User: The target is a response regulator receiver protein from Ktedonobacter.

Target sequence: MPKRVLVVEDEADIQTAVRTLLENSDYEVTSAENGLVALELLEQGLQPDILLLDLMTPSMSGYSLLYELHRRGISNTFSTIVMSGDVLTKQQIDLFGIKGFISKPFDIDELQAMIASV

Starting binder: MRFSEREVRRFADRLPRRADRSASPQARRFARQLARQLSRSGGDPRIALRLLLQFRQEFRRLRRRRRR

Predicted structure:
Amino acid sequence: MPKRVLVVEDEADIQTAVRTLLENSDYEVTSAENGLVALELLEQGLQPDILLLDLMTPSMSGYSLLYELHRRGISNTFSTIVMSGDVLTKQQIDLFGIKGFISKPFDIDELQAMIASV
Amino acid sequence: MRFSEREVRRFADRLPRRADRSASPQARRFARQLARQLSRSGGDPRIALRLLLQFRQEFRRLRRRRRR
């Protein structure tokens, strides 16, 4: 069974490129343009194995998504990988149950390796 | 799977347009450089994703410097 990835990304071209990259590696991909859409998909019954969350721009909705997943107690129902230009603290990683963090997401080998590891 | 020539052209056209909304000549030059690399990529999704992510990170950095 292919692993299911929910990609949260507000840049349409990046979203398309991530989907194509992952589908080439036999992942099943669902995309959301922001945290609100991602929450709606989860509420409608989407059950991803992996949440790939882009926090680089303008990411109040991305952090809000992480907080809301934590508040609802569902942070551990999938493996969360964060793409960010900012460094997350250990406290944030522990709080949100983040399994992977990619500070230089343009390193595609690192990105693919992280996704495969979880 | 590779991006089609049409998709690559769309990616390459959008980078300079996004940079044009910035008043930064450096951002525009960077966007044109990356658009050229995208056009030469052959539709490879690894190359396209790397360039798109690289542009966004550098564009954000360049815009911050312009706010002074």

Advisor: Every structure and binding effect described here is a computational prediction, not a measurement.

User: The first variant is M1R+L34M. Binder M1, in the opening loop, touches target T20, and its backbone hydrogen-bonds to N24. L34, in helix 2, has no steady target contact. Does the pair compromise recognition?

Advisor: No, predicted recognition improves, and this becomes the working design. R1 keeps both contacts, and M34 stays off the interface. A backbone hydrogen bond can survive a side-chain swap, but the contacts don't explain the gain, and neither edit can be credited alone.

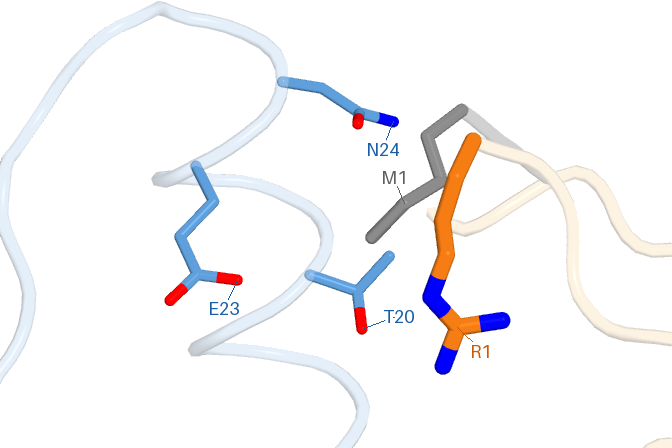
M1R near target T20, E23 and N24, with the old side chain gray, the new one orange and target residues blue. Here and below, any dashes link polar atoms that lie close in one sampled model; the discussion ignores those that don't recur across predictions.

User: Binder F3, in the same loop, lies against target T16, A17 and T20. Is F3H a tighter or a looser binder than the working design?

Advisor: Much looser, by prediction, so F3 stays. The variant cannot be placed reliably on the target. Histidine is smaller and more polar, and probably covers this methyl-rich patch poorly.

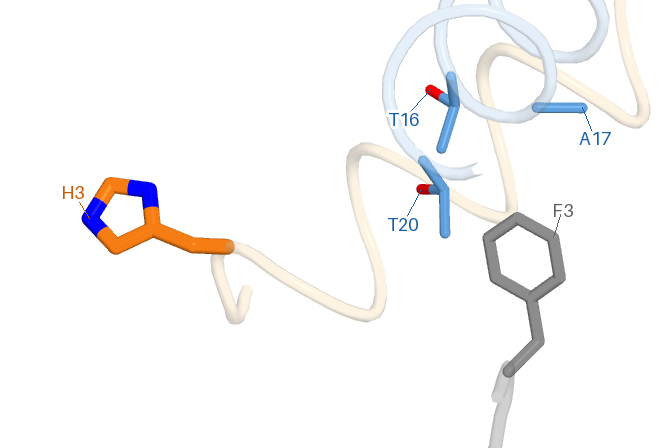
F3H laid onto the earlier pose, beside target T16, A17 and T20.

User: L52, in binder helix 3, rests on target D13 and I14. Should L52V be avoided?

Advisor: Yes, predicted binding drops sharply. V52 touches the same residues and binder L15 gains target D13, but binder R14 stops packing against D13, and R50 loses target F106 and I108. Valine is shorter and less suited to a helix, which may shift how the binder sits.

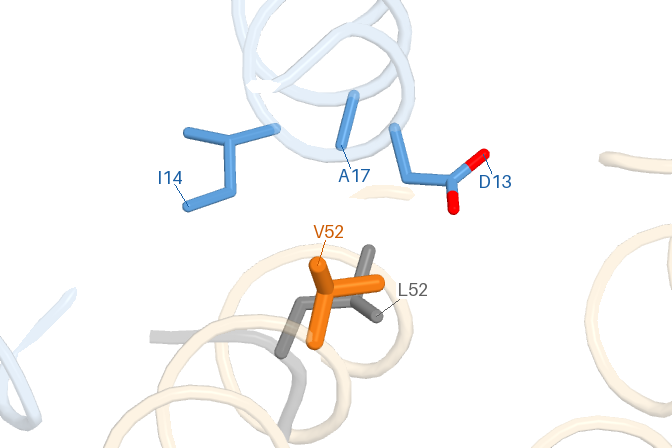
L52V with target D13, I14 and A17.

User: In helix 3, binder R46 touches target L21 and I108, forms a salt bridge with D109 and hydrogen-bonds to Q112. Binder R50 lies on F106 and I108. Would R46Y+R50M bind better or worse?

Advisor: Far worse in the prediction, and both arginines stay. No trustworthy binding pose emerges. Tyrosine cannot replace the charge pairing with D109, a plausible cause, though the two edits aren't separated.

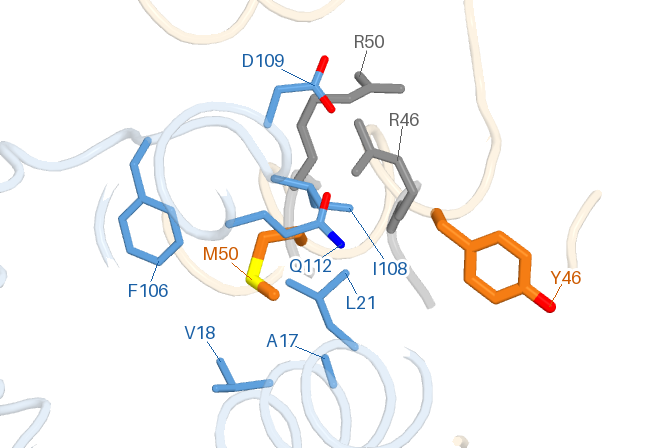
R46Y+R50M near target L21, F106, I108, D109 and Q112.

User: Along the same helix, binder L53 contacts target I14, P105 and F106. Binder R56 forms salt bridges with target E9, E11 and D54 and touches I14 and M56. Does L53T+R56Y compromise recognition?

Advisor: Yes, predicted recognition suffers badly, and the pair is dropped. T53 trades target P105 for K104, while Y56 touches only E11 and I14, without salt bridges. Neighboring contacts rearrange too. Removing a positive charge from an acidic cluster and putting a small polar residue on a hydrophobic patch could each contribute.

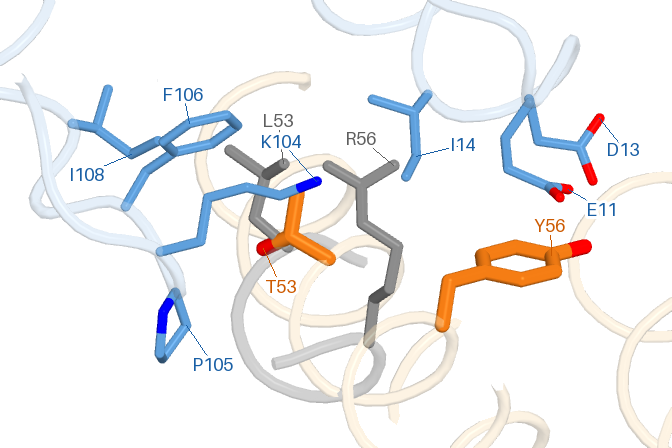
L53T+R56Y with target E11, I14, K104, P105 and F106.

User: Binder Q57, also in helix 3, touches target M56 and F106. Is Q57E tighter or looser?

Advisor: Neither; predicted affinity about matches the working design, which keeps Q57. E57 makes no steady target contact, suggesting that the glutamine's contacts add little.

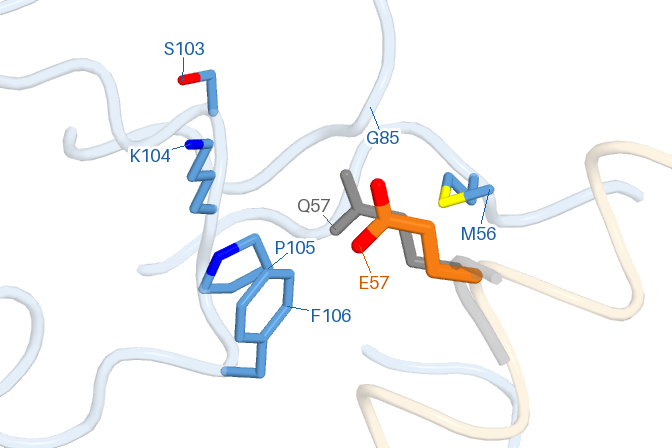
Q57E near target M56, P105 and F106.

User: Binder R64, late in helix 3, only grazes target D86. Should R64T be avoided?

Advisor: Not necessarily; it is predicted to be neutral and isn't carried forward. T64 has no lasting contact with the target, and there was probably little to lose.

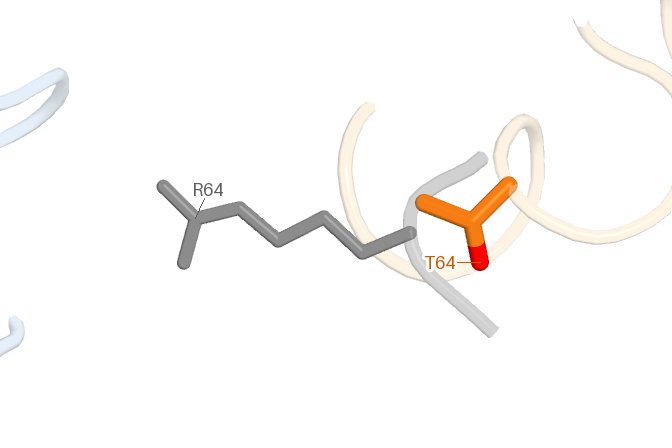
R64T with the old binder laid onto the new pose, and no target residue close enough to draw.

User: Binder R10, in helix 1, has no steady target contact. Would R10G bind better or worse?

Advisor: Better, according to the prediction, and it joins the working design. G10 makes no steady contact either, so the interface offers no explanation. Glycine usually destabilizes helices, which makes this a result to generalize cautiously.

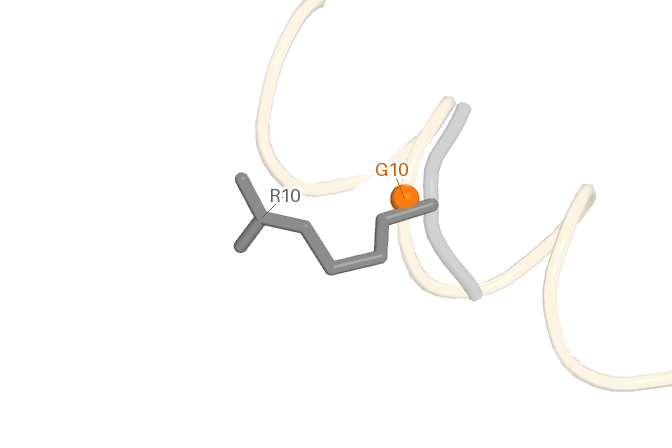
R10G, with no target residue near enough to show.

User: Binder R18, in helix 1, forms a salt bridge with target E11. Does R18T compromise recognition?

Advisor: No, predicted recognition is essentially unaffected, and R18 stays. T18 loses the bridge and gains nothing in its place. The pairing may be exposed to water, where salt bridges often contribute little.

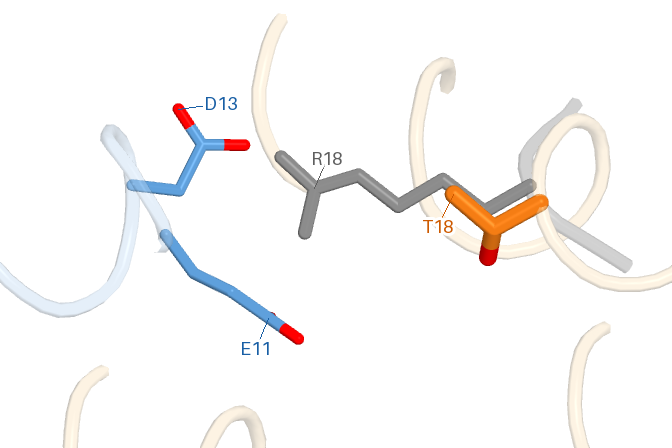
R18T beside target E11 and D13.

User: Binder F3 covers target T16, A17 and T20, while binder R56 pairs with target E9 and D54 and touches E11, I14 and M56. Is F3I+R56E tighter or looser?

Advisor: Looser in the model, so it is set aside. I3 keeps A17 and T20 but loses T16, which binder F11 picks up. E56 merely brushes target I14 and M56, and binder L53 loses target P105. Glutamate is likely repelled by the acidic cluster, though the smaller side chain at position 3 may share the blame.

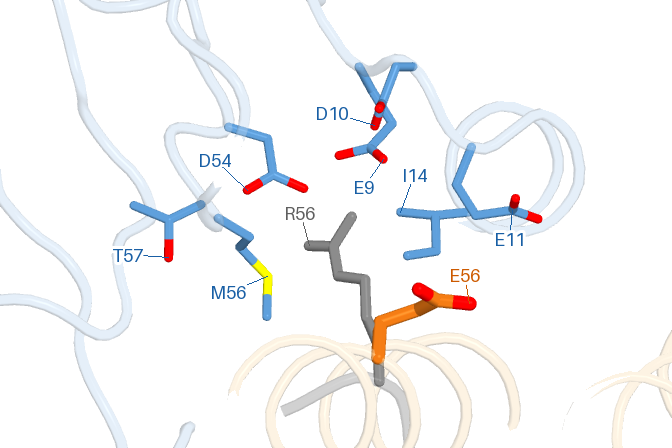
R56E among target E9, D10, E11, I14, D54 and M56.

User: In helix 3, binder R60 now only skims target M56 and T57, and R63 has no steady contact. Should R60E+R63A be avoided?

Advisor: Not necessarily; the pair is computed to be neutral, and the working design stands. E60 grazes target T57, and A63 stays clear. This end of the helix seems peripheral enough to tolerate even a charge reversal.

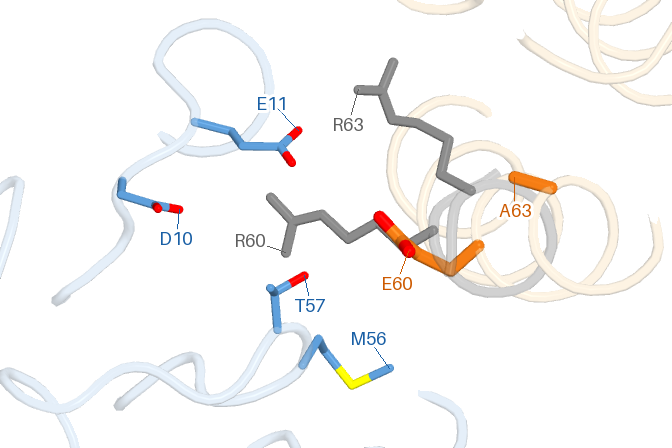
R60E+R63A near target D10, E11, M56 and T57.

User: Binder P16, in helix 1, makes no regular contact with the target. Would P16L bind better or worse?

Advisor: The prediction is better, and the edit is kept. L16 stays off the interface too, and binder R1 loses its touch on target T20, so the contacts don't account for the gain. Replacing proline restores a backbone hydrogen-bond donor and may steady the helix.

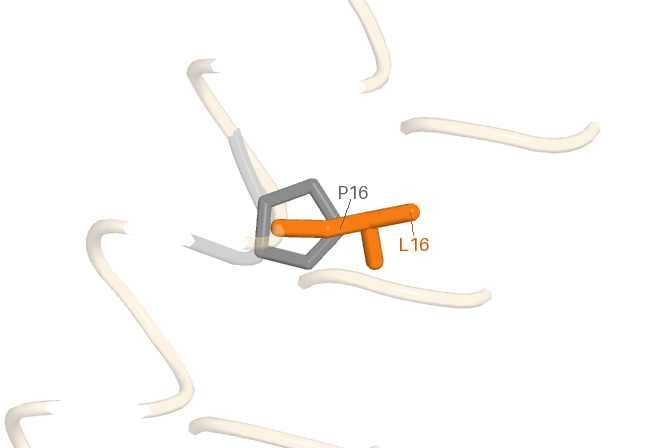
P16L, with no target residue close enough to appear.

User: Binder F11, in helix 1, leans on target D13. Does F11R compromise recognition?

Advisor: Yes, predicted recognition weakens, so F11 remains. R11 keeps the contact and adds a salt bridge to D13, but binder R14 stops packing there. The two arginines may compete for one aspartate, or the ring may help hold the binder's helices together. An extra salt bridge need not be a gain.

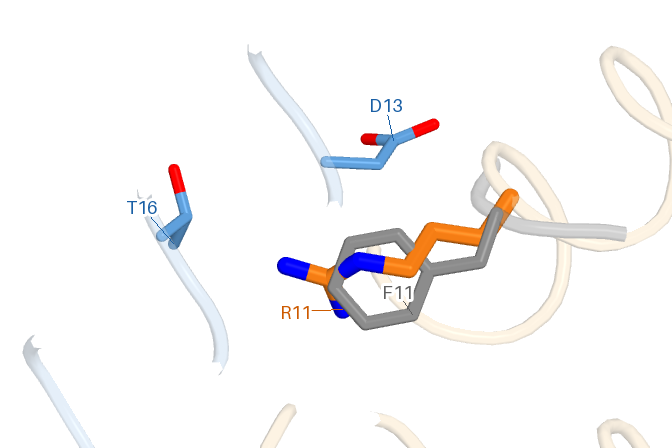
F11R with target D13 and T16.

User: Binder R50 lies across target F106 and I108. Is R50S tighter or looser?

Advisor: Neither; modelled affinity is about level, and R50 is retained. S50 still touches I108 and hydrogen-bonds to the backbone of F106, perhaps making up for lost packing. Arginine appears dispensable here, which points toward R46Y in the earlier pair, although methionine at 50 remains untested alone.

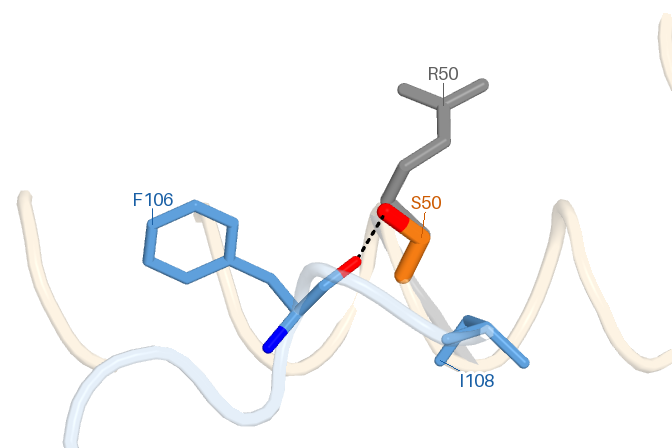
R50S against target F106 and I108.

User: Binder L52 sits on target D13 and I14. Should L52F be avoided?

Advisor: Not necessarily; predicted binding hardly changes, and L52 stays. F52 keeps both contacts and also reaches target A17. Taken with valine, this suggests the site needs at least leucine's reach but doesn't reward more bulk.

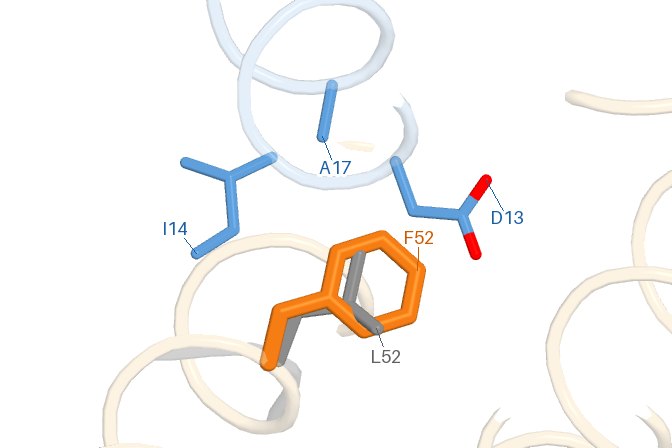
L52F beside target D13, I14 and A17.

User: Binder L53 nestles against target I14, P105 and F106. Would L53P bind better or worse?

Advisor: Worse, as predicted by the model, so it is not adopted. P53 touches target I14 and M56 but loses P105 and F106. Binder R56 gains a salt bridge to target D10, while binder R50 loses I108 and L52 loses I14. Proline probably distorts the main binding helix as well as shrinking the hydrophobic contact.

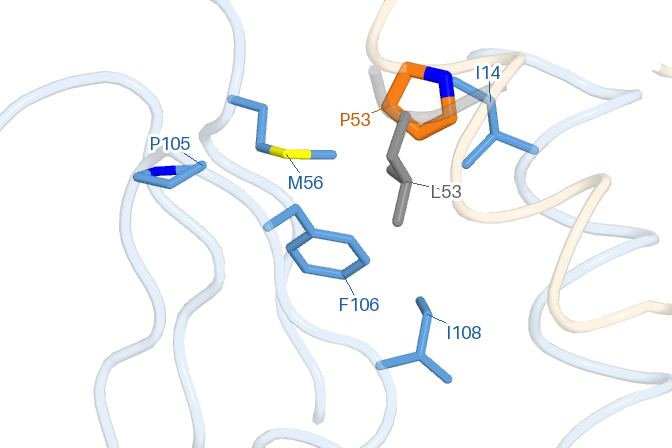
L53P with target I14, M56, P105, F106 and I108.

User: Which design comes out best, and what does this target want?

Advisor: The best carries M1R+R10G+P16L+L34M. It is predicted to bind far better than the start, with a confidently modelled interface.

Final binder: RRFSEREVRGFADRLLRRADRSASPQARRFARQMARQLSRSGGDPRIALRLLLQFRQEFRRLRRRRRR

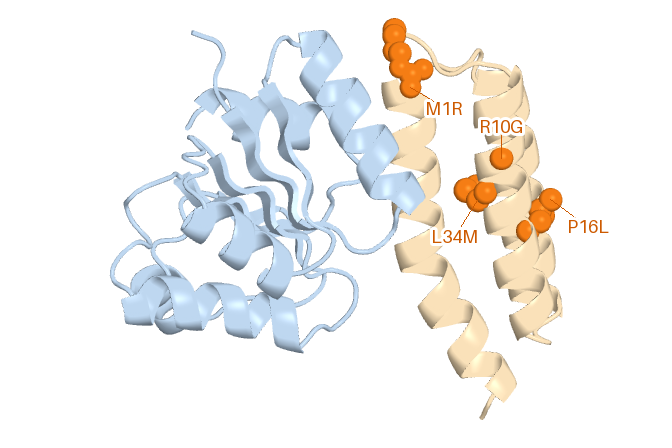
The final complex, with the target pale blue, the binder pale orange and side chains that differ from the start as orange spheres.

The predicted gains add no new side-chain contacts at the edited positions and may come from the binder's own fold, notably a helix 1 without proline at 16.

At the interface, the predictions favor a hydrophobic face on binder helix 3: leucine at 53 against target I14, P105 and F106, and leucine or phenylalanine at 52. Binder P45 and L49 extend that face, though neither is varied. Phenylalanine is favored at binder position 3, over target T16, A17 and T20, and at 11, beside target D13.

They also favor arginine at binder 46, facing target D109 and Q112, and at 56, facing target E9 and D54, although both are only tested in paired edits. Binder positions 18, 50, 57, 60, 63 and 64 tolerate the substitutions tried.

The predictions argue against histidine at binder 3, arginine at 11, valine at 52 and proline at 53 and, less certainly, against giving up the positive charge at 46 or 56.